Scientist: The target is acetate kinase from Lactobacillaceae, possibly just one domain of it: MSKVLIVNAGSSLLKFKLFDMPKEDVLADGEIERLNMPGSIVKVKYGDGQVYKTVEDNIDYERSAAIMLNGLKDLEAV

The starting antibody Fv, numbered sequentially along each chain, is: VH: EVQLVQSGAEVKKPGSSVKVSCKASGYTFTYLLIHWVRQAPGQGLEWIGYIILDSGNTKYAQKFQGRVTLTSDKSTSTAYMELSSLRSEDTAVYYCARLPQVFSHETVWGQGTTVTVSS VL: DIQMTQSPSSLSASVGDRVTITCRASEHIYNFLSWYQQKPGKVPKLLIYNAKKLEEGVPSRFSGSGSGTDFTLTISSLQPEDVATYYCQHYYDRAPTFGQGTRLEIK

Here is the predicted structure of the unmutated complex.
């Protein structure tokens, strides 16, 4: 079994989805919106329907990557 | 509704071992990472390690490597901590806990299990 | 394991005082840091997560600041019920170590 992480990065948005291959089960589905703005929003759906949402001002790309990668490590996913 | 319930207090002699249980209830998901933390009288909180109930995967703090063993029984949603070669310095309250992670700020503490090591 | 060092180890202050407790991590942990309050005979209670976010139900006189390696917990106006030991803890990785604690007393 292998895990595949798909990341879409835009000017104000980072989206990611972690798959368990070859079955294509979604292990995590997240986005971080309003990058470099007041009120940046983190939303992550993972596990058996757990949902995480928080607001943090001025999340930059480095911080958004840290949230994604360290959060995914917590899930035994990486 | 969610809670962690631990086994009762233990009195042990130096050189023996102790096994503390922690039953998780009220969760609707199967992946549970349970931390173990201790606190000696008048002292600070000290992280011991974690276990993931479903997979049995563990990690131990360097200080406890080789003396602590964490196990689980996923059919009863119960984690176990066994500490061997007990010394008087191991006298403490032992907690199981859910602690913050990057994708979760949930905190749930067990009621604690007092372990007293004396001759 | 990442080392968390708190300062001071204890302090005494008067009701109404502004109280500041610091925490330093041995390596960069971004803002993956929480603060706890523990009263005698009680389990620890989460006050602050992600370095600055106030947990629901926690009085607004508590605040957190910092990122990277240096973090601060502030009580803007100390109340009698704030007598406790305060701990920082990181969750940068799955070895979430604690600071050694800061005992706060009313003089």
């Amino acid at each position: 079994m292998s895990k595949v992480l798909i990341v879409n990065a835009g000017s104000s948005l980072l989206k990611f989805k972690l798959f368990d291959m070859p079955k294509e089960d979604v292990l995590a589905d997240g986005e971080i919106e309003r990058l470099n703005m007041p009120g940046s929003i983190v939303k992550v759906k993972y596990g058996d329907g757990q949902v995480y949402k928080t607001v943090e001002d001025n999340i930059d790309y480095e911080r958004s990557a840290a949230i994604m990668l360290n959060g995914l490590k917590d899930l035994e996913a990486v | 509704e969610v809670q962690l319930v631990q086994s009762g207090a233990e009195v042990k002699k130096p050189g023996s071992s102790v096994k503390v249980s922690c039953k998780a209830s009220g969760y609707t998901f199967t992946y549970l990472l349970i931390h173990w933390v201790r606190q000696a009288p008048g002292q600070g909180l000290e992280w011991i390690g974690y276990i993931i109930l479903d997979s049995g995967n563990t990690k131990y703090a360097q200080k406890f490597q080789g003396r602590v063993t964490l196990t689980s029984d996923k059919s009863t949603s119960t984690a176990y901590m066994e500490l061997s070669s007990l010394r008087s310095e191991d006298t403490a309250v032992y907690y199981c806990a859910r602690l913050p992670q990057v994708f979760s700020h949930e905190t749930v503490w067990g009621q604690g299990t007092t372990v007293t090591v004396s001759s | 394991d990442i080392q968390m060092t708190q300062s001071p180890s204890s302090l005494s202050a008067s009701v109404g005082d502004r109280v500041t407790i610091t925490c330093r991590a041995s390596e960069h942990i971004y803002n993956f840091l929480s603060w706890y309050q523990q009263k005698p005979g009680k389990v620890p209670k989460l006050l602050i997560y992600n370095a600055k976010k106030l947990e629901e139900g926690v009085p607004s006189r508590f605040s957190g600041s910092g990122s990277g390696t240096d973090f601060t917990l502030t009580i803007s106006s100390l109340q009698p019920e704030d007598v406790a030991t305060y701990y920082c803890q990181h969750y940068y990785d799955r070895a979430p170590t604690f600071g050694q604690g800061t005992r706060l007393e009313i003089k």

Colleague: Every structure and binding change here comes from computation, not from the lab.

Scientist: The first mutant changes VH leucine 33 to arginine. This CDR-H1 leucine has no stable contact with the target. Does the mutation hurt binding?

Colleague: No, predicted binding is essentially unchanged. The arginine forms a salt bridge with target Asp74 and hydrogen-bonds to its backbone, but the cost of shedding water may cancel the benefit. The starting design remains the current lead.

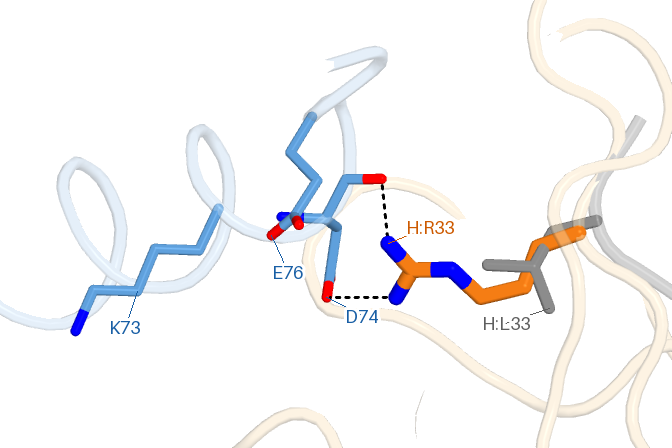
VH leucine 33 to arginine near target Lys73, Asp74 and Glu76, with the old side chain gray, the new one orange and the target blue. In every panel, a dashed line is a polar contact in that particular model; only those that persist from model to model count as bonds in the text.

Scientist: Take VH phenylalanine 103 to leucine with VL tyrosine 30 to asparagine. The CDR-H3 phenylalanine sits among target Val44, Tyr46, Tyr52, Ile67, Gly71, Leu72 and Leu75; the CDR-L1 tyrosine rests on Glu62 and Ala66. Is this a weaker binder?

Colleague: No, modelled binding is about the same, so neither is kept. The leucine loses target Ile67, Leu72 and Leu75, while the asparagine hydrogen-bonds to Arg63. Losses and gains may balance.

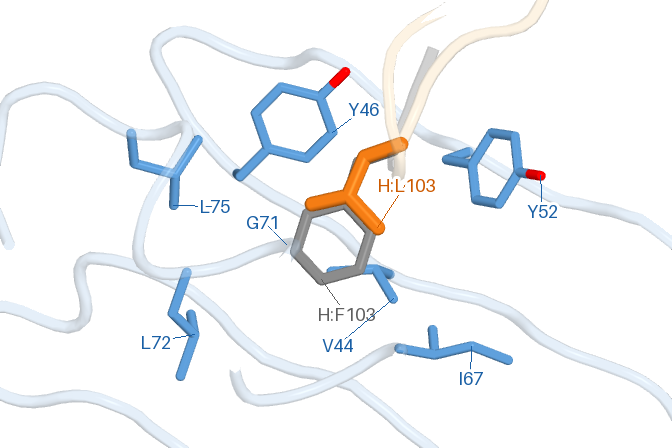
VH phenylalanine 103 to leucine among target Val44, Tyr46, Tyr52 and Leu72.

Scientist: Which way does affinity shift with VH phenylalanine 103 to tryptophan, in that same pocket, plus VL asparagine 31 to serine? The asparagine hydrogen-bonds to target Glu56 and Arg63.

Colleague: Upward; predicted affinity rises sharply, and this becomes the current lead. The tryptophan additionally reaches target Phe16, Ala28 and Met68, and donates a hydrogen bond to the Ile67 backbone. The serine only grazes Arg63. Fuller filling of the hydrophobic pocket is the likely reason, though the mutations come together.

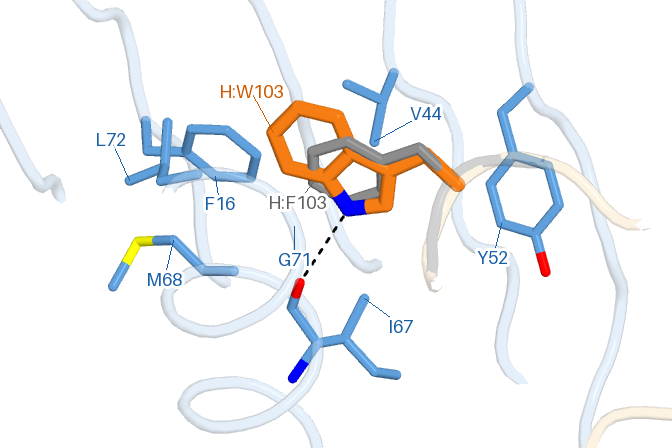
VH phenylalanine 103 to tryptophan among target Phe16, Ile67, Met68 and Leu72.

Scientist: Is VH tryptophan 103 to valine tolerated alongside VL phenylalanine 32 to leucine? The tryptophan fills the pocket, and the CDR-L1 phenylalanine covers helical target residues Arg63, Ala66, Ile67 and Asn70.

Colleague: No, predicted affinity falls steeply, and both are dropped. No reliable binding arrangement emerges, so I can only infer that shrinking both aromatics removes too much packing.

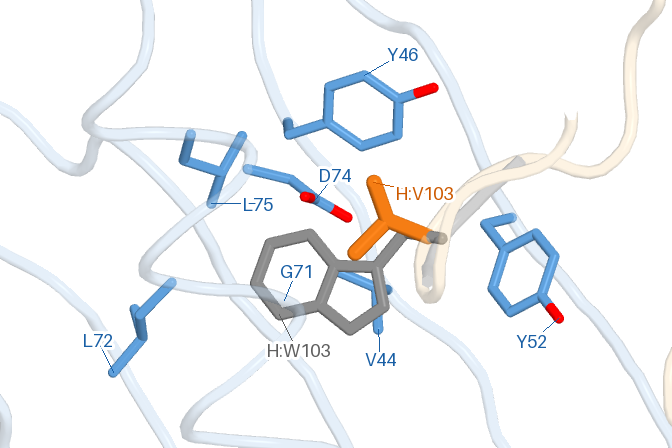
VH tryptophan 103 to valine near target Val44, Tyr46, Tyr52 and Leu72.

Scientist: Consider VH tryptophan 103 to phenylalanine, again in the pocket, with VL arginine 94 to lysine. The CDR-L3 arginine hydrogen-bonds to target Lys73's backbone and touches Ala77. Worth synthesizing for tighter binding?

Colleague: No, it is predicted to bind worse, so the current lead stands. The phenylalanine misses target Phe16, Ala28 and Met68 and has no ring NH to donate. The lysine trades the arginine's contacts for Asp74. Either could matter.

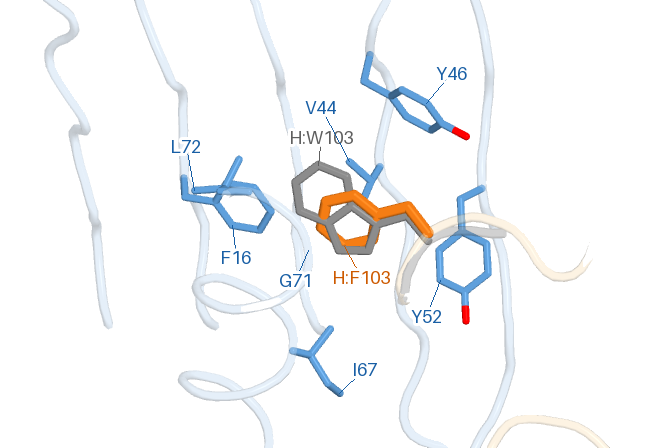
VH tryptophan 103 to phenylalanine among target Phe16, Tyr46, Ile67 and Leu72.

Scientist: In CDR-H1, VH Thr30 hydrogen-bonds to target Asp48, and VH Tyr31 touches Tyr46, Gly47 and Val78 and hydrogen-bonds to Gln50. Does VH threonine 30 to asparagine with VH tyrosine 31 to asparagine weaken binding?

Colleague: No, computed binding looks unaffected, and neither is adopted. VH Asn30 has no lasting contact, and VH Asn31 makes a backbone hydrogen bond with target Val78. The original contacts appear dispensable.

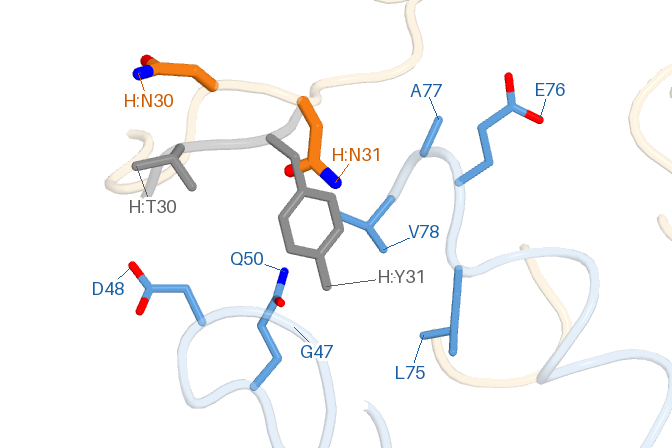
VH threonine 30 and tyrosine 31 to asparagine near target Asp48, Gln50 and Val78.

Scientist: Does VH tyrosine 31 to threonine with VL phenylalanine 32 to tyrosine hurt binding? The old residues lie by target Gln50 and along the helix, respectively.

Colleague: Yes, it hurts predicted binding, so both go. The threonine hydrogen-bonds to target Asp48 and touches Val78, but VL Tyr32 keeps only Asn70. Since VH position 31 seems permissive, I suspect the added hydroxyl fits poorly against the helix.

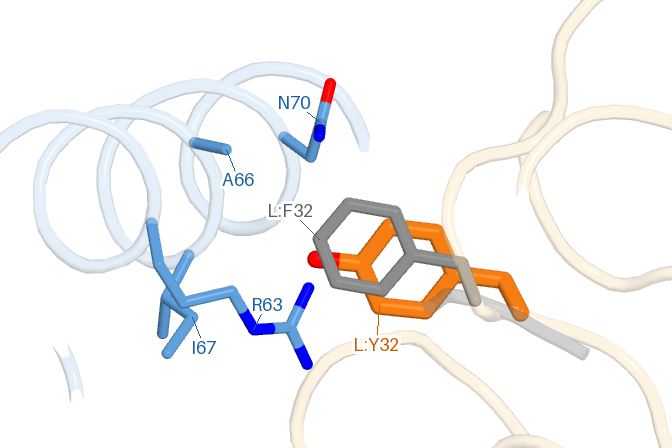
VL phenylalanine 32 to tyrosine beside target Arg63, Ala66, Ile67 and Asn70.

Scientist: Next is VH tryptophan 103 to tyrosine in the pocket, with VH histidine 105 to methionine, where the histidine brushes target Tyr52. A weaker binder?

Colleague: Yes, far weaker in the prediction, and it is set aside. The tyrosine hydrogen-bonds to the backbone of target Ile67 and Met68 but loses Phe16, Ala28 and Leu72. The methionine lies against Tyr52. Hydrogen bonds probably cannot replace deep packing, although the methionine may share responsibility.

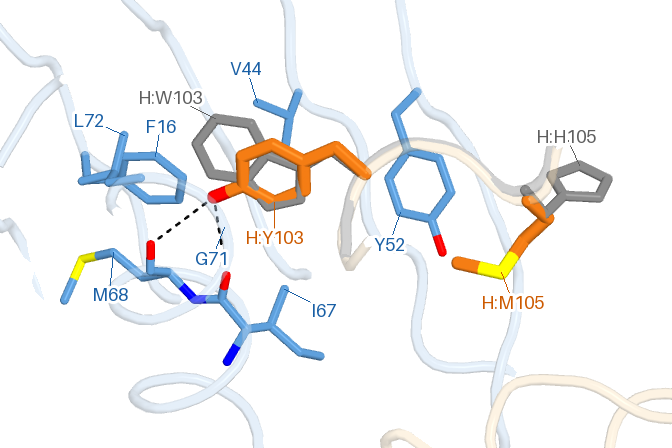
VH tryptophan 103 to tyrosine and histidine 105 to methionine near target Phe16, Tyr52 and Ile67.

Scientist: VH tyrosine 31 to phenylalanine, alone, removes the hydroxyl from the residue bonded to target Gln50. Which way does affinity move?

Colleague: Neither way; predicted affinity holds, as does the current lead. The phenylalanine retains only target Val78, again suggesting that the tyrosine's other contacts add little.

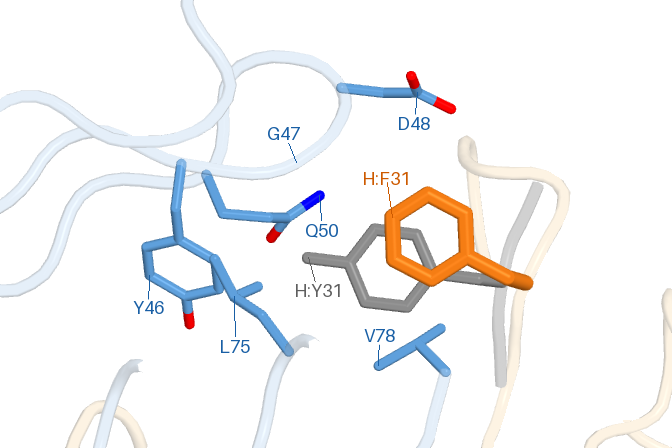
VH tyrosine 31 to phenylalanine near target Tyr46, Gln50 and Val78.

Scientist: Is VH tyrosine 31 to asparagine tolerated with VH tryptophan 103 to phenylalanine? That changes the Gln50 contact and the pocket residue together.

Colleague: No, much of the predicted affinity is lost, and the mutant is discarded. The asparagine bonds to target Val78 through its backbone, while the phenylalanine loses the deep contacts and the hydrogen bonds. That asparagine appears in an earlier neutral pair, which points toward the tryptophan's removal.

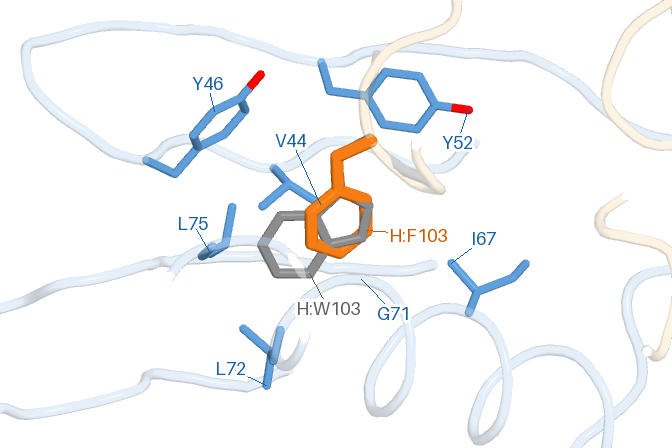
VH tryptophan 103 to phenylalanine among target Val44, Tyr46, Tyr52 and Leu75.

Scientist: Is VL phenylalanine 32 to leucine with VL lysine 53 to asparagine worth making? The phenylalanine covers the helix, and the CDR-L2 lysine hydrogen-bonds to target Val55's backbone.

Colleague: No, it is expected to bind worse, so neither stays. The asparagine preserves that bond and adds target Thr54, but the leucine touches only Asn70. As with tyrosine there, lost helix coverage is the likelier cause.

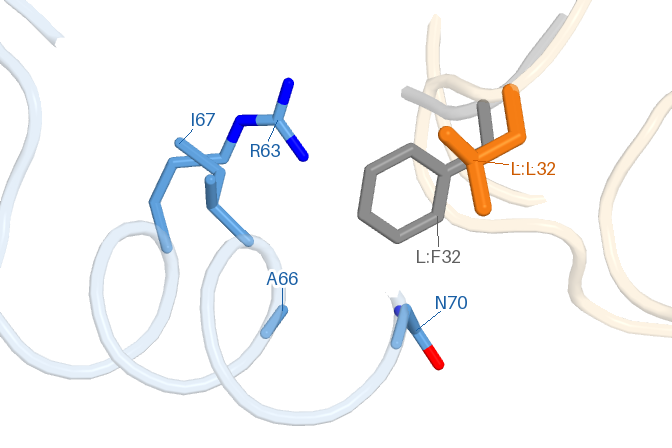
VL phenylalanine 32 to leucine beside target Arg63, Ala66, Ile67 and Asn70.

Scientist: Does VH tyrosine 31 to phenylalanine with VL arginine 94 to serine weaken binding? The old residues reach target Gln50 and the Lys73 backbone, respectively.

Colleague: Yes, severely in the prediction, and the current lead stays. The phenylalanine touches target Val78, and the serine holds nothing consistently. Since the phenylalanine is neutral alone, losing the arginine is probably responsible; its long side chain seems to secure the helix's end.

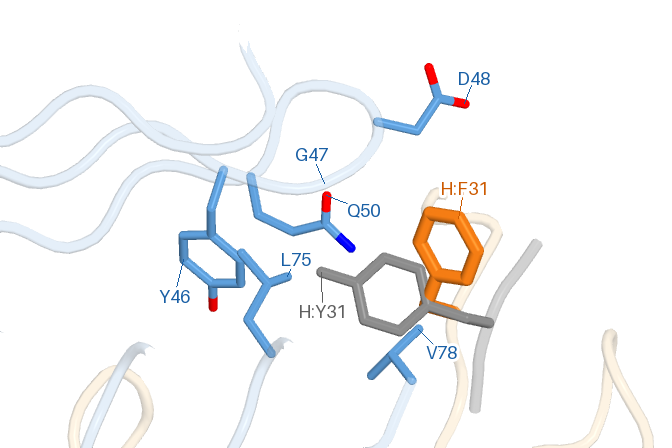
VH tyrosine 31 to phenylalanine near target Gly47, Gln50 and Val78.

Scientist: VH Ser104, in CDR-H3, only skims target Tyr46 and Tyr52. Does VH serine 104 to asparagine hurt binding?

Colleague: No, it helps predicted binding, giving a new current lead. The asparagine skims the same tyrosines, and VH Trp103 even loses target Leu75, so the contacts don't explain the gain.

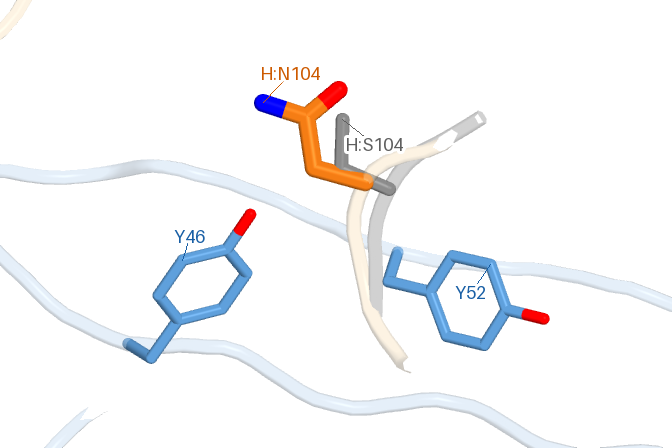
VH serine 104 to asparagine beside target Tyr46 and Tyr52.

Scientist: Take VH valine 102 to tyrosine with VH histidine 105 to tryptophan. The valine nestles against target Ile67, Asn70 and Gly71, its backbone bonded to Asp74; the histidine now has no regular partner. A weaker binder?

Colleague: Yes, predicted to be much weaker, and neither is retained. No dependable complex forms in the model. The valine's space against the helix may be too tight for a ring, but either enlargement could interfere.

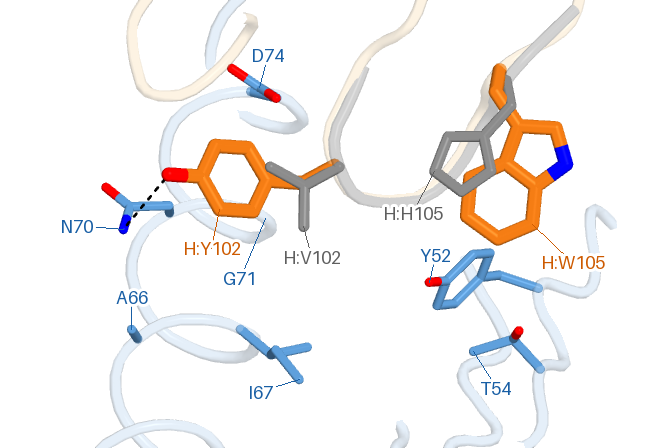
VH valine 102 to tyrosine and histidine 105 to tryptophan near target Tyr52, Ile67, Asn70 and Gly71.

Scientist: Where does affinity go with VH glutamine 101 to glutamate and VH tryptophan 103 to phenylalanine? The glutamine leans on target Asp74, beside the tryptophan's pocket.

Colleague: Downward; predicted affinity drops steeply, so both are left out. The glutamate puts negative charge next to target Asp74, and the phenylalanine again misses the pocket's depths. Repulsion and poorer filling may both contribute.

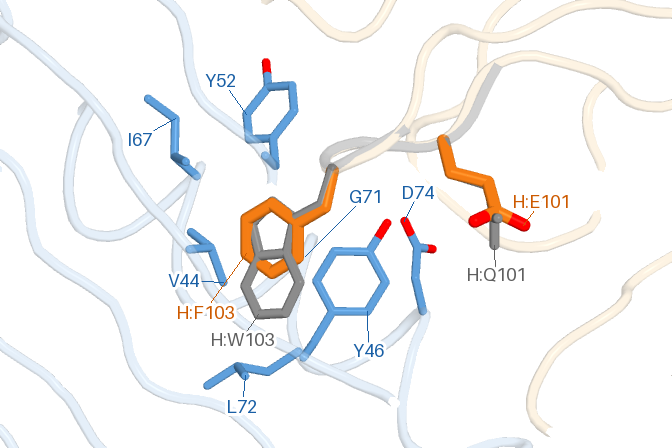
VH glutamine 101 to glutamate and tryptophan 103 to phenylalanine near target Asp74, Tyr46 and Leu72.

Scientist: Is VH histidine 105 to tyrosine tolerated with VL tyrosine 92 to phenylalanine? The histidine is unengaged, and the CDR-L3 tyrosine rests on target Asn70.

Colleague: Yes, with predicted affinity unchanged, and the current lead remains. VH Tyr105 barely reaches target Tyr52, and VL Phe92 still meets Asn70, so that hydroxyl seems unnecessary.

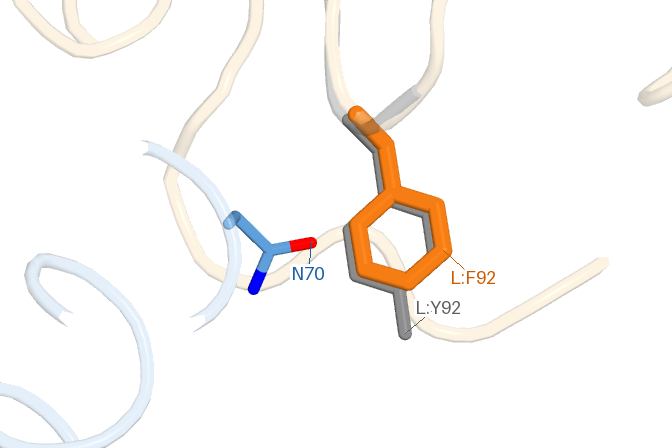
VL tyrosine 92 to phenylalanine beside target Asn70.

Scientist: Is VH tyrosine 31 to asparagine with VL tyrosine 30 to isoleucine worth synthesizing? The VH tyrosine now touches only target Val78, and the VL tyrosine touches Glu62 and Ala66.

Colleague: Yes, predicted binding improves, and this becomes the current lead. The asparagine keeps target Val78, while the isoleucine adds Arg63 to its helix contacts. The branched side chain may fit more snugly there, though it is never tested alone.

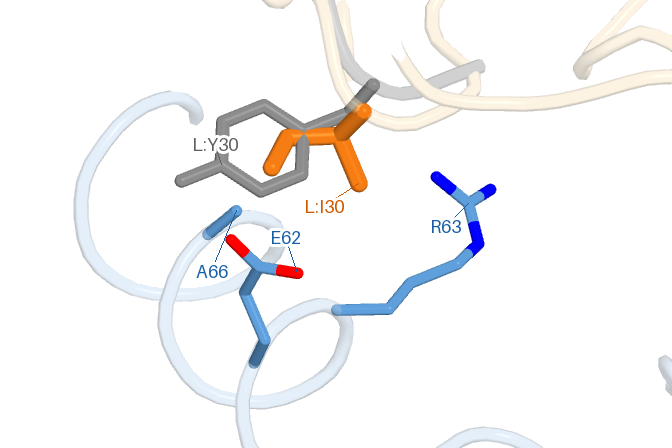
VL tyrosine 30 to isoleucine beside target Glu62, Arg63 and Ala66.

Scientist: Does VL asparagine 50 to arginine with VL tyrosine 92 to proline weaken binding? The CDR-L2 asparagine hydrogen-bonds to target Tyr52 and Arg63, and the tyrosine's backbone now bonds to Asn70.

Colleague: Yes, drastically in the prediction, so neither is carried forward. There is no trustworthy bound structure to inspect. The arginine might crowd and repel target Arg63, and the proline might distort CDR-L3.

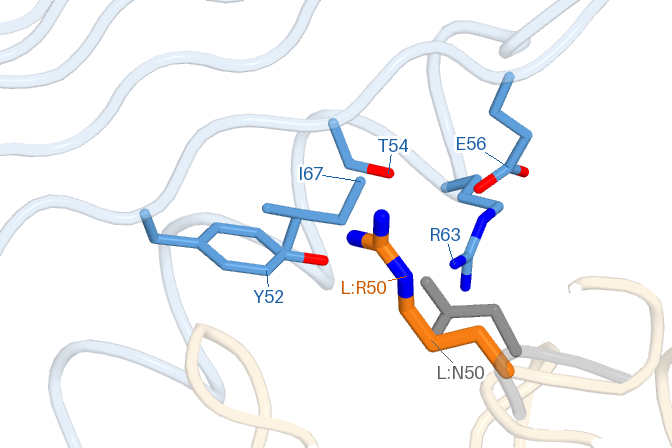
VL asparagine 50 to arginine, overlaid on the earlier design's pose, near target Tyr52, Glu56 and Arg63.

Scientist: Which design comes out best overall?

Colleague: The current lead, with VH Asn31, Trp103 and Asn104 and VL Ile30 and Ser31. It is predicted to bind far better than the start, with a confidently modelled interface: VH: EVQLVQSGAEVKKPGSSVKVSCKASGYTFTNLLIHWVRQAPGQGLEWIGYIILDSGNTKYAQKFQGRVTLTSDKSTSTAYMELSSLRSEDTAVYYCARLPQVWNHETVWGQGTTVTVSS VL: DIQMTQSPSSLSASVGDRVTITCRASEHIISFLSWYQQKPGKVPKLLIYNAKKLEEGVPSRFSGSGSGTDFTLTISSLQPEDVATYYCQHYYDRAPTFGQGTRLEIK

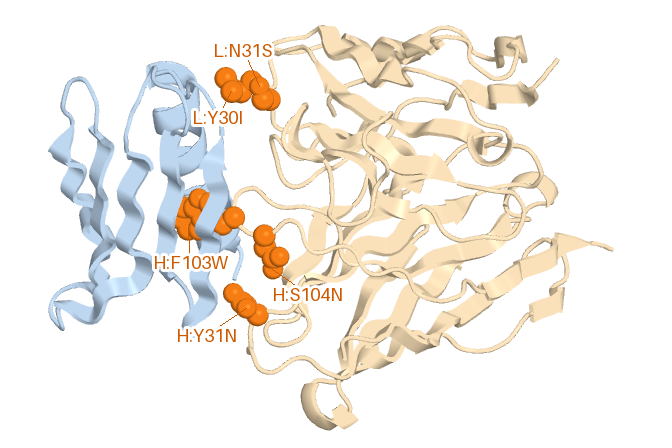
The final complex, with the target pale blue, the binder pale orange and the mutated side chains as orange spheres.

Scientist: What does this target want from a binder?

Colleague: The predictions favor tryptophan at VH 103, filling the hydrophobic pocket between the target's strands and helix and hydrogen-bonding to the Ile67 backbone. Along the helix, they favor compact valine at VH 102, phenylalanine at VL 32, arginine at VL 94 and probably isoleucine at VL 30. Asparagine suits VH 104 for unclear reasons, and VL Asn50 supplies hydrogen bonds to target Tyr52 and Arg63. VH 31 is permissive.

With the caveat that most mutations come in pairs, the predictions argue against replacing the pocket tryptophan, adding bulk at VH 102, putting proline at VL 92, or placing like charges beside target Asp74 or Arg63.